Scientist: The target is a DUF4275 family protein from Planococcaceae. Its sequence is: MDEFIQTQTNRLQAINVGYEVVPNSNNEMEQRWEEAFAIGISKSQKRKLAFKQCMWNVFSWGKIKCLKEHQAKGAFDLQKKAGCYLICTSSEEAIFISKASRLKAKDITHIGSDLYIVDDRFTWTYVLTHEEDCGPYFYKP

The starting binder is an 82-residue miniprotein: SDALVKKAFSLLVGGGKADKKEKEAIAKLLASMTPDELKAQLKAFVKENGFEENDHAKHLIKSIDKHRDDPEELRKQFLKRV

Predicted starting complex, target first:
């Protein structure tokens, strides 16, 4: 079990939130995220903003208008949630939460790596970054 | 030299990783400027490239203001980003 999975599952257990560890083979979740939220960014631009390493740079470079910081936290807290995925781009596994209605921004912890939260239909995303000054970001196209 | 400054700022605002040689070049560049010079050149770079909405650039500028009287801490804060 990698560090991302251990950290997040320990946190979810501590707040009594049920979860399932699911495979993320061949960056499948990242591809779905890209298709849902970054389809309009050219391959040339994605290379310039280091998208493969830091998908959230579409927000931090201002290429996609989104909510940031306190406004992003507020939007996540108010967002009606059913199922969600927790994704870390360095992990071959992701976490699925089937009943995410209780999750608030204060419940989400990351370990100095990037954390992408997305609803199960990939209609919105909430992103925490490894750079403490950047984000969080909330985007619902 | 102008190209070296632009390269260093591109790395700092890009959100990517720098290799050892790039980090050394950035460290030398940062040591060659006062905080006021650094802020002026970074703001010019931001305007020239349309990075006004780039969060990395915004936070670098705020860091200069925060650490104006501590150039060693300012350089540490900049180098952490690459």
């Amino acid at each position: 079990m990698d560090e991302f999975i251990q950290t997040q599952t320990n946190r979810l257990q501590a707040i009594n939130v049920g979860y399932e560890v699911v495979p993320n083979s061949n960056n499948e979740m990242e591809q779905r995220w890209e298709e849902a939220f970054a389809i309009g960014i050219s391959k040339s631009q994605k290379r310039k903003l280091a998208f493969k390493q830091c998908m959230w740079n579409v927000f931090s470079w201002g290429k996609i208008k989104c909510l940031k910081e306190h406004q992003a936290k507020g939007a996540f807290d108010l967002q009606k949630k059913a199922g969600c995925y927790l994704i870390c781009t360095s992990s071959e596994e992701a976490i699925f939460i089937s009943k995410a209605s209780r999750l608030k921004a204060k419940d989400i912890t990351h370990i100095g790596s990037d954390l992408y939260i997305v609803d199960d239909r990939f209609t919105w995303t909430y992103v925490l970054t490894h750079e403490e000054d950047c984000g969080p970001y909330f985007y619902k196209p | 030299s102008d190209a070296l400054v632009k390269k260093a700022f591109s790395l700092l605002v890009g959100g990517g990783k720098a290799d050892k040689k790039e980090k050394e070049a950035i460290a030398k560049l940062l040591a060659s400027m006062t905080p006021d010079e650094l802020k002026a050149q970074l703001k010019a770079f931001v305007k020239e490239n349309g990075f006004e909405e780039n969060d990395h650039a915004k936070h670098l500028i705020k860091s200069i203001d925060k650490h104006r009287d501590d150039p060693e801490e300012l350089r540490k804060q900049f180098l952490k980003r690459v």

What does the site look like?

Colleague: It combines a helical region of the target, including Leu49, Asn57, Ser60 and Trp61, with loops bearing Lys68, Glu131, Asp133 and Cys134, plus Tyr137 on a strand. It offers hydrophobic surface and charges of both signs. Every structure and outcome here comes from prediction rather than measurement.

Scientist: Each mutant is compared with the parent sequence, meaning the best binder design up to that point. What does Ser63Ala do?

Colleague: Predicted binding is essentially unchanged. This position in the binder's fourth helix makes no lasting contact with the target as serine or alanine, so the lost hydroxyl has no partner there. The parent sequence stays.

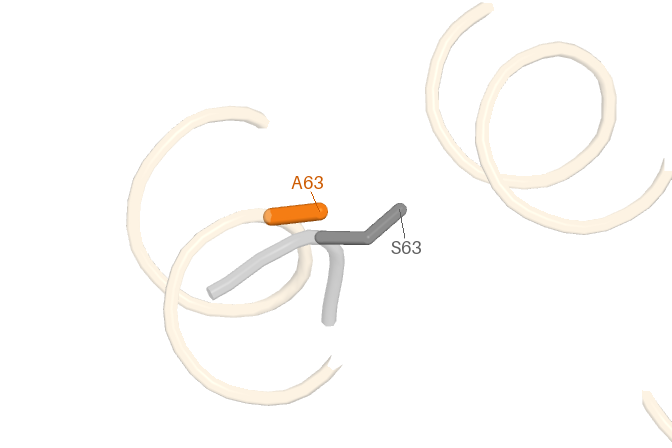
Ser63Ala, with no target residue near enough to draw; close-ups show old side chains in gray, new ones in orange and target residues in blue. Here and below, any dashes link polar atoms that lie close in one sampled model; the discussion ignores those that don't recur across predictions.

Scientist: What about Asn54Arg together with Asp55Thr?

Colleague: That mutant is far inferior by the score and cannot be placed reliably on the target. In the parent sequence, the binder's loop residue Asn54 rests on target Trp61. Binder Asp55, in the fourth helix, forms a salt bridge with target Lys68 and hydrogen bonds with Tyr137 and the Ser60 backbone. Losing its negative charge while adding a positive one next door plausibly hurts, but the swaps cannot be judged separately.

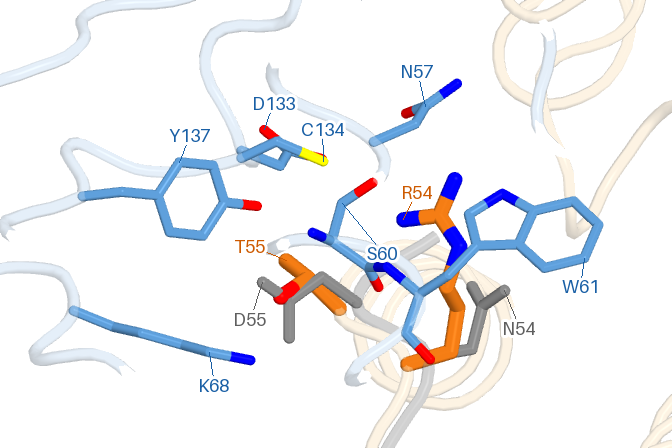
Asn54Arg and Asp55Thr, superimposed on the parent complex, with target Ser60, Trp61, Lys68 and Tyr137.

Scientist: And Asn54Met with Gln77Glu?

Colleague: The modelled interaction gets stronger, and both swaps enter the parent sequence. Where asparagine meets only target Trp61, the flexible, nonpolar methionine also lies against Leu49, Asn57 and Ser60, and makes a backbone hydrogen bond with Trp61. The binder repositions, bringing its Phe51 onto target Lys48 and Leu49, while its His56 gives up contacts with target Trp56, Asn57 and Ser60. Binder position 77, in the fifth helix, has no persistent contact either way. Methionine is therefore the likelier cause, though this mutant does not isolate it.

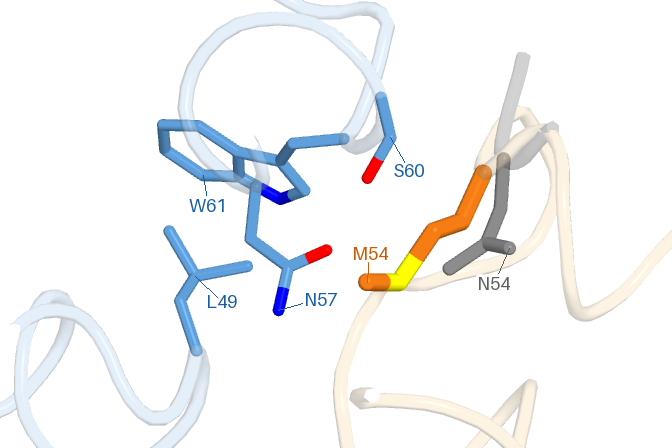
Asn54Met beside target Leu49, Asn57, Ser60 and Trp61.

Scientist: How does Glu53Asp fare?

Colleague: It is level by the score, so glutamate stays. The binder's Glu53, in a loop, only grazes target Ser60, Trp61 and Gly62, whereas the shorter aspartate forms a salt bridge with target Lys63. An exposed ion pair may gain little over contact with water.

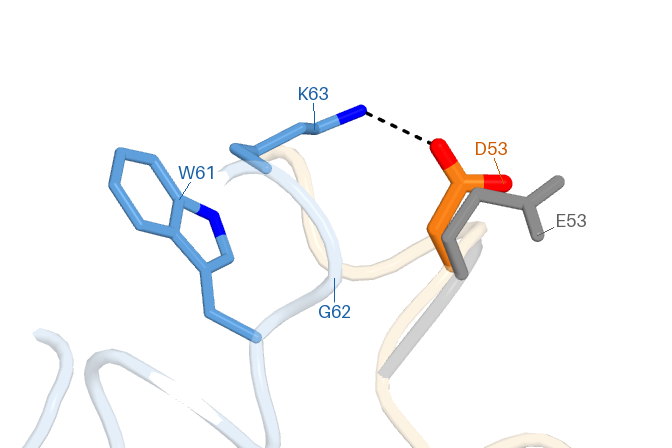
Glu53Asp with target Trp61, Gly62 and Lys63.

Scientist: What happens with Gly14Leu, in the binder's first helix?

Colleague: It is predicted to stabilize the complex and joins the parent sequence. Glycine offers a backbone hydrogen bond to target Asn57. Leucine keeps that and adds a side chain against target Leu49 and Ala50, probably covering nonpolar surface that glycine leaves open. Nearby contacts adjust too: binder Met54 leaves target Asn57, and binder His56 gains a hydrogen bond to target Asp133.

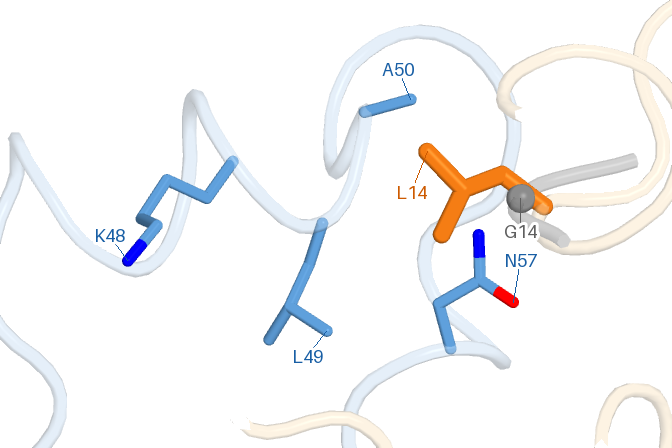
Gly14Leu with target Lys48, Leu49, Ala50 and Asn57.

Scientist: What does Met54Glu do?

Colleague: Predicted binding is much weaker, and methionine stays. Instead of lying on target Ser60 and Trp61, glutamate touches Trp61 and Gly62 and pairs with Lys68. The binder moves, losing backbone hydrogen bonds from its Gly15 to target His130 and from its Asp55 to target Ser60. The new salt bridge apparently cannot repay that disruption, which suggests this position suits a nonpolar side chain.

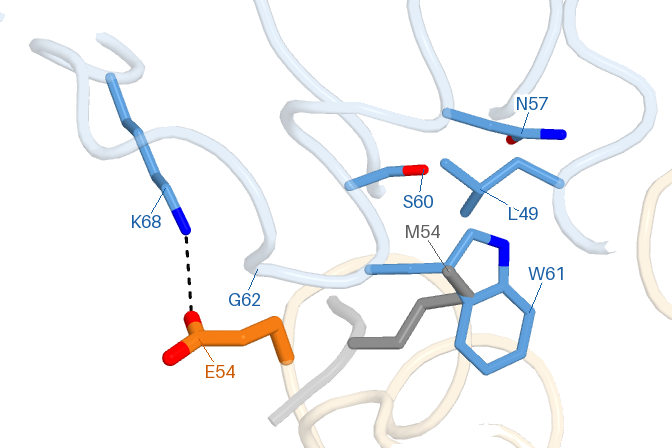
Met54Glu with target Leu49, Ser60, Trp61, Gly62 and Lys68.

Scientist: And Asp55Leu?

Colleague: This is expected to be a far weaker binder, with no dependable docked arrangement, so aspartate remains. Leucine is similar in size but can neither pair with target Lys68 nor accept a hydrogen bond from target Tyr137. Since the swap comes alone, it is good evidence that the carboxylate matters.

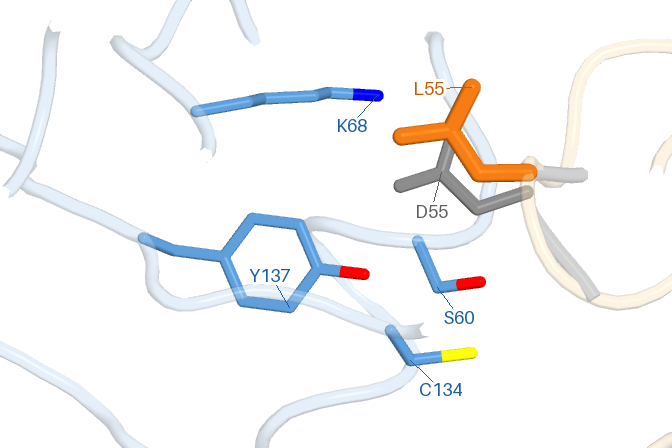
Asp55Leu, superimposed on the parent complex, with target Ser60, Lys68, Cys134 and Tyr137.

Scientist: What about His56Tyr, in the fourth helix?

Colleague: The modelled interaction gets weaker, and the swap is dropped. Both rings sit against target Glu131 and Cys134, but histidine hydrogen-bonds to Asp133 and tyrosine to Glu131. Binder His59 also trades its bond to the backbone of target Asp133 for one to the side chain. The larger ring may fit less comfortably against this loop.

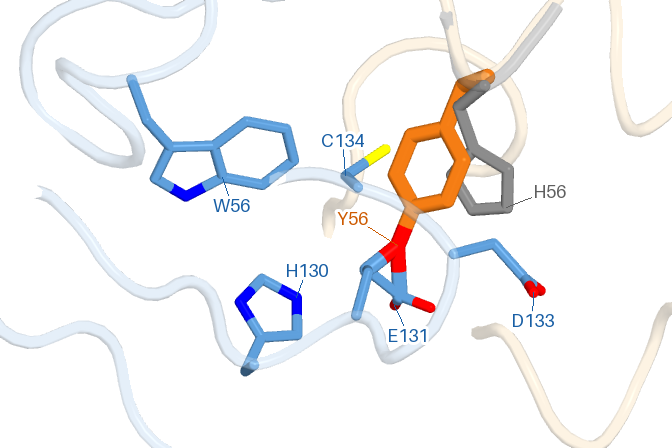
His56Tyr with target Trp56, Glu131, Asp133 and Cys134.

Scientist: Suppose Leu14Gly and Met54Asn come together?

Colleague: That pair is predicted to destabilize the complex greatly, so neither is kept. Binder position 14 loses its hold on target Leu49 and Ala50, and position 54 retains only target Trp61. The binder shifts, and its Phe51 leaves target Leu49. Its His56 regains its starting contacts, evidently without compensating. Glu77 is still present, so that swap alone seems unable to sustain the earlier gains.

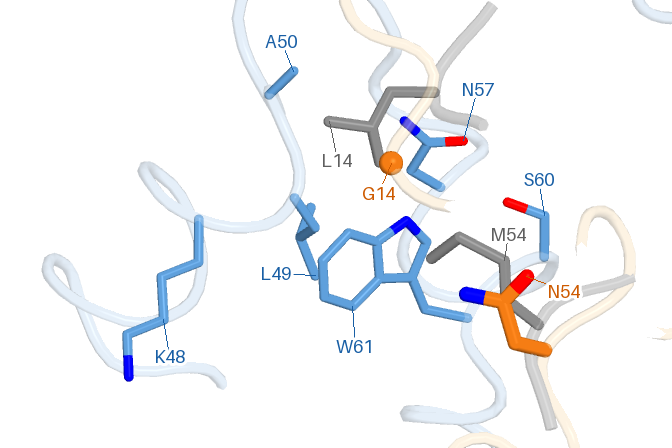
Leu14Gly and Met54Asn with target Leu49, Ala50, Asn57, Ser60 and Trp61.

Scientist: How about Leu14Asp with Gly15Phe?

Colleague: Predicted binding is far weaker, and no trustworthy complex emerges. Aspartate would put a charge against the target's nonpolar Leu49 and Ala50. Phenylalanine adds bulk where the binder's loop residue Gly15 comes close enough for a backbone hydrogen bond to target His130. Either could be responsible, and both are discarded.

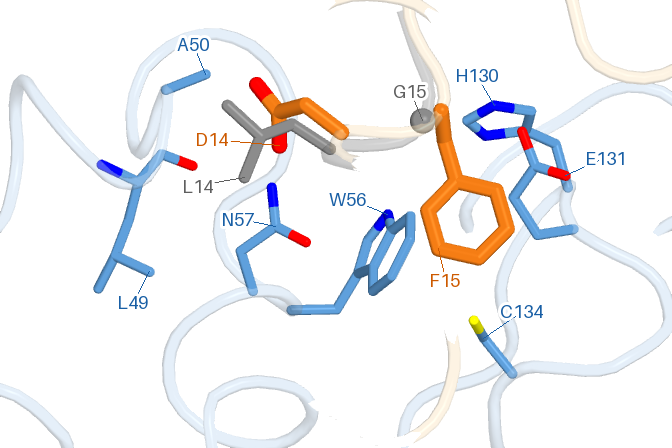
Leu14Asp and Gly15Phe, superimposed on the parent complex, with target Leu49, Ala50, Asn57 and His130.

Scientist: What does Gly50Lys change?

Colleague: The modelled interaction holds about steady, and the parent sequence stands. This binder loop position only brushes target Trp61 with either residue, so the lysine probably points into solvent. Binder Phe51 picks up contact with target Lys48, to no clear benefit.

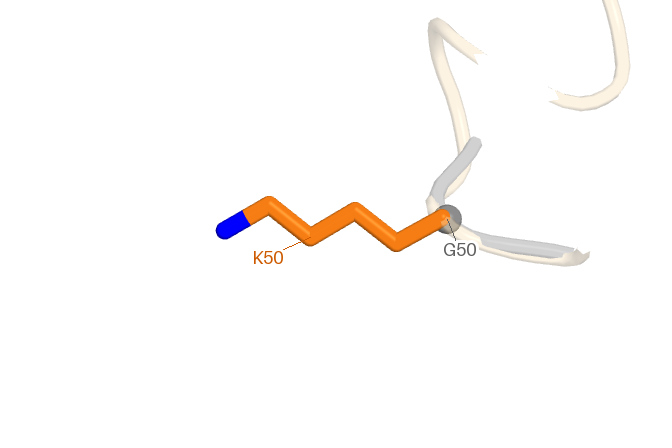
Gly50Lys, with no target residue near enough to draw.

Scientist: And its neighbor, Phe51Asp?

Colleague: That swap is predicted to destabilize the complex severely, leaving the binder's placement uncertain. The phenyl ring rests on target Leu49, and a small, charged aspartate cannot reproduce that hydrophobic contact. The ring may also support the binder's own loop. Phenylalanine stays.

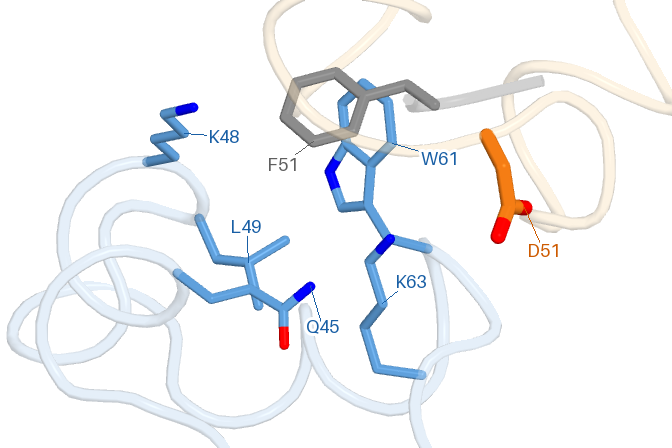
Phe51Asp with target Lys48, Leu49, Trp61 and Lys63.

Scientist: What about Leu14Phe with Glu48Lys?

Colleague: The mutant is far inferior by the score, lacks a convincing binding mode and is set aside. Phenylalanine is hydrophobic, but may be too broad and rigid for leucine's place on target Leu49 and Ala50. The binder's Glu48, in the third helix, just skims the target's Lys48, so reversing its charge could add repulsion. The blame cannot be divided.

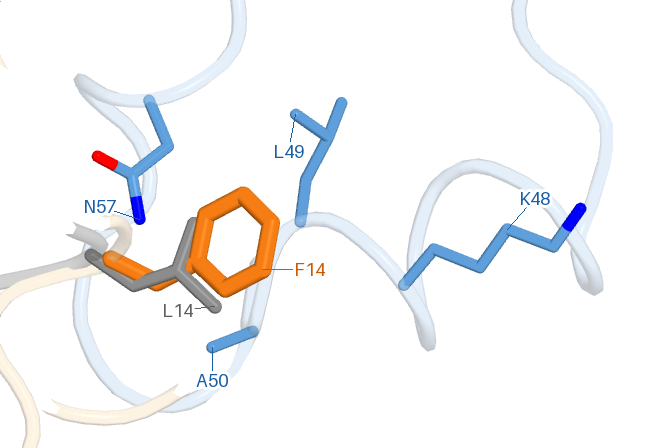
Leu14Phe with target Lys48, Leu49, Ala50 and Asn57.

Scientist: And Gly15Glu with Asn49Trp?

Colleague: The modelled interaction gets much weaker, with no reliable fit, so both are dropped. Glutamate would bring bulk and negative charge near target Glu131, where binder Gly15 bonds to His130. Tryptophan replaces the binder's Asn49, a third-helix residue in only glancing contact with target Lys48. I suspect the loss of glycine more, but that is an inference.

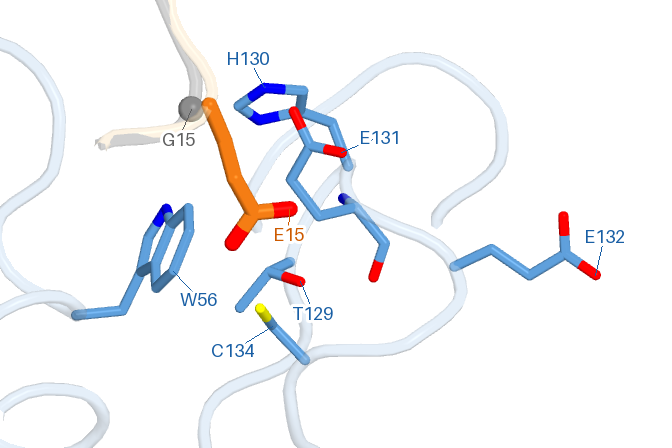
Gly15Glu, superimposed on the parent complex, with target Trp56, His130, Glu131 and Glu132.

Scientist: What if Leu14Phe is paired with Asn49Ile?

Colleague: It is expected to be a much weaker binder, again without a settled position, and the parent sequence stands. Both mutants containing Phe14 fare badly, which points toward a poor fit of the ring at target Leu49 and Ala50. Still, each has another swap, and isoleucine could disturb the binder's third helix.

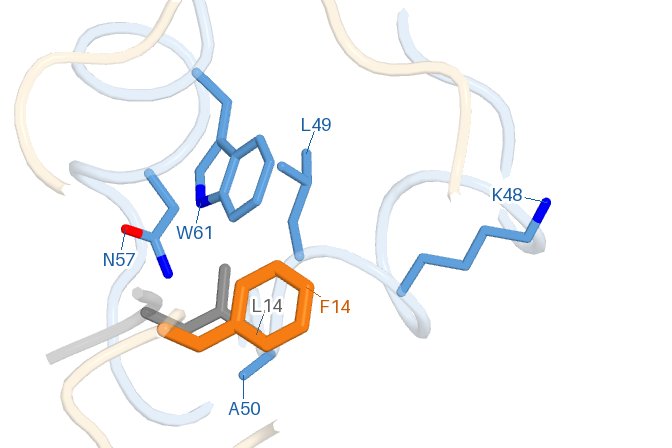
Leu14Phe with target Leu49, Ala50, Asn57 and Trp61.

Scientist: How do Asn49Ser and Met54Ser do together?

Colleague: Predicted binding drops sharply, the docking becomes unreliable, and neither is kept. Serine is probably too short and polar to replace methionine across target Ser60 and Trp61, consistent with the other polar residues at binder position 54. However, every mutant altering binder Asn49 also fares badly, so a role for it remains possible.

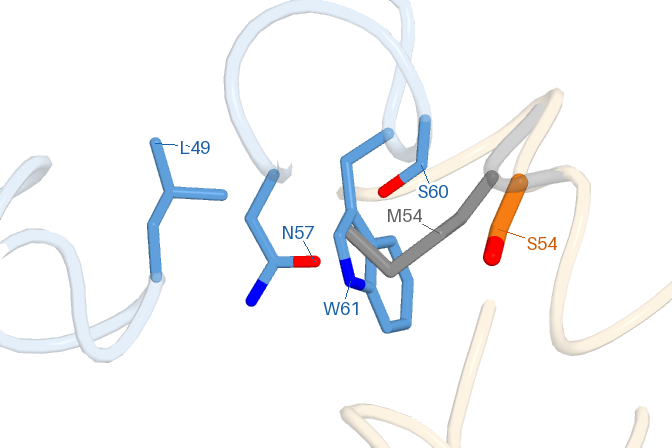
Met54Ser with target Leu49, Asn57, Ser60 and Trp61.

Scientist: What about His56Thr?

Colleague: It is far superior by the score and enters the parent sequence. Histidine lies against target Glu131 and Cys134 and bonds to Asp133. Threonine keeps Cys134, nestles against the target's Trp56 and makes a backbone hydrogen bond to Ser60. Binder Met54 also regains target Leu49 and Asn57. With tyrosine weaker in the predictions and threonine stronger, a compact side chain seems to let the binder seat more snugly.

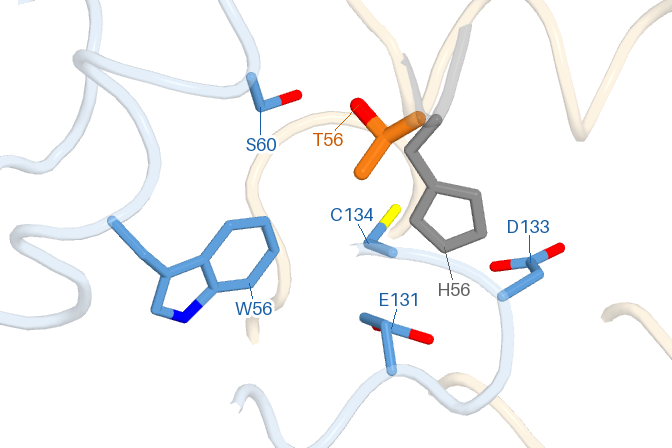
His56Thr with target Trp56, Ser60, Glu131, Asp133 and Cys134.

Scientist: And Leu14Lys with His59Arg?

Colleague: Together they are predicted to destabilize the complex heavily, with no credible placement, so both are left out. Lysine brings a charge to the nonpolar patch at target Leu49 and Ala50. The binder's His59, in the fourth helix, rests on target Asp133 and bonds to its backbone. Arginine might suit that acidic loop in charge yet miss the geometry, though its own effect is unknown.

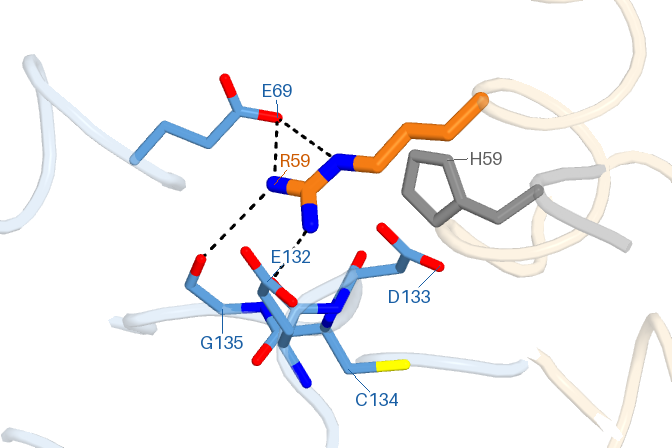
His59Arg with target Glu69, Glu132, Asp133 and Cys134.

Scientist: Which design comes out best overall?

Colleague: The one carrying Gly14Leu, Asn54Met, His56Thr and Gln77Glu. Its interface is confidently modelled, and its predicted binding is far stronger than that of the starting binder. Its sequence is: SDALVKKAFSLLVLGGKADKKEKEAIAKLLASMTPDELKAQLKAFVKENGFEEMDTAKHLIKSIDKHRDDPEELRKEFLKRV

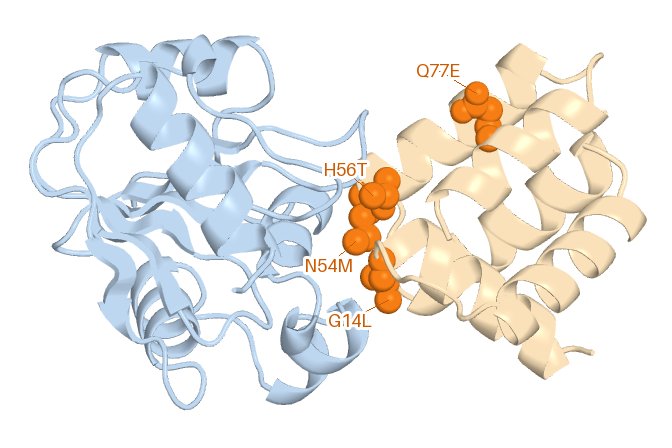
The whole final complex, with the target in pale blue, the binder in pale orange and side chains that differ from the start as orange spheres.

Scientist: So what does this target want from a binder?

Colleague: The predictions favor hydrophobic cover around the target's Leu49 and Trp61, supplied by binder Leu14, Phe51 and Met54. They favor aspartate at binder position 55, facing target Lys68 and Tyr137, and a compact threonine at 56, against target Trp56 and Cys134. Along the target's acidic loop, the best design keeps binder Gly15 bonded to His130, binder His59 on Asp133, and binder Arg81 paired with Glu131 and Asp133, although none of these is tested alone.

They disfavor acidic residues at binder positions 51 and 54, a hydrophobic replacement for Asp55, and a larger ring at 56. Paired swaps also suggest avoiding charge or an aromatic ring at 14 and bulky side chains at 15. The swaps at binder positions 50, 53 and 63 make little difference, and an added salt bridge is no guarantee of stronger predicted binding.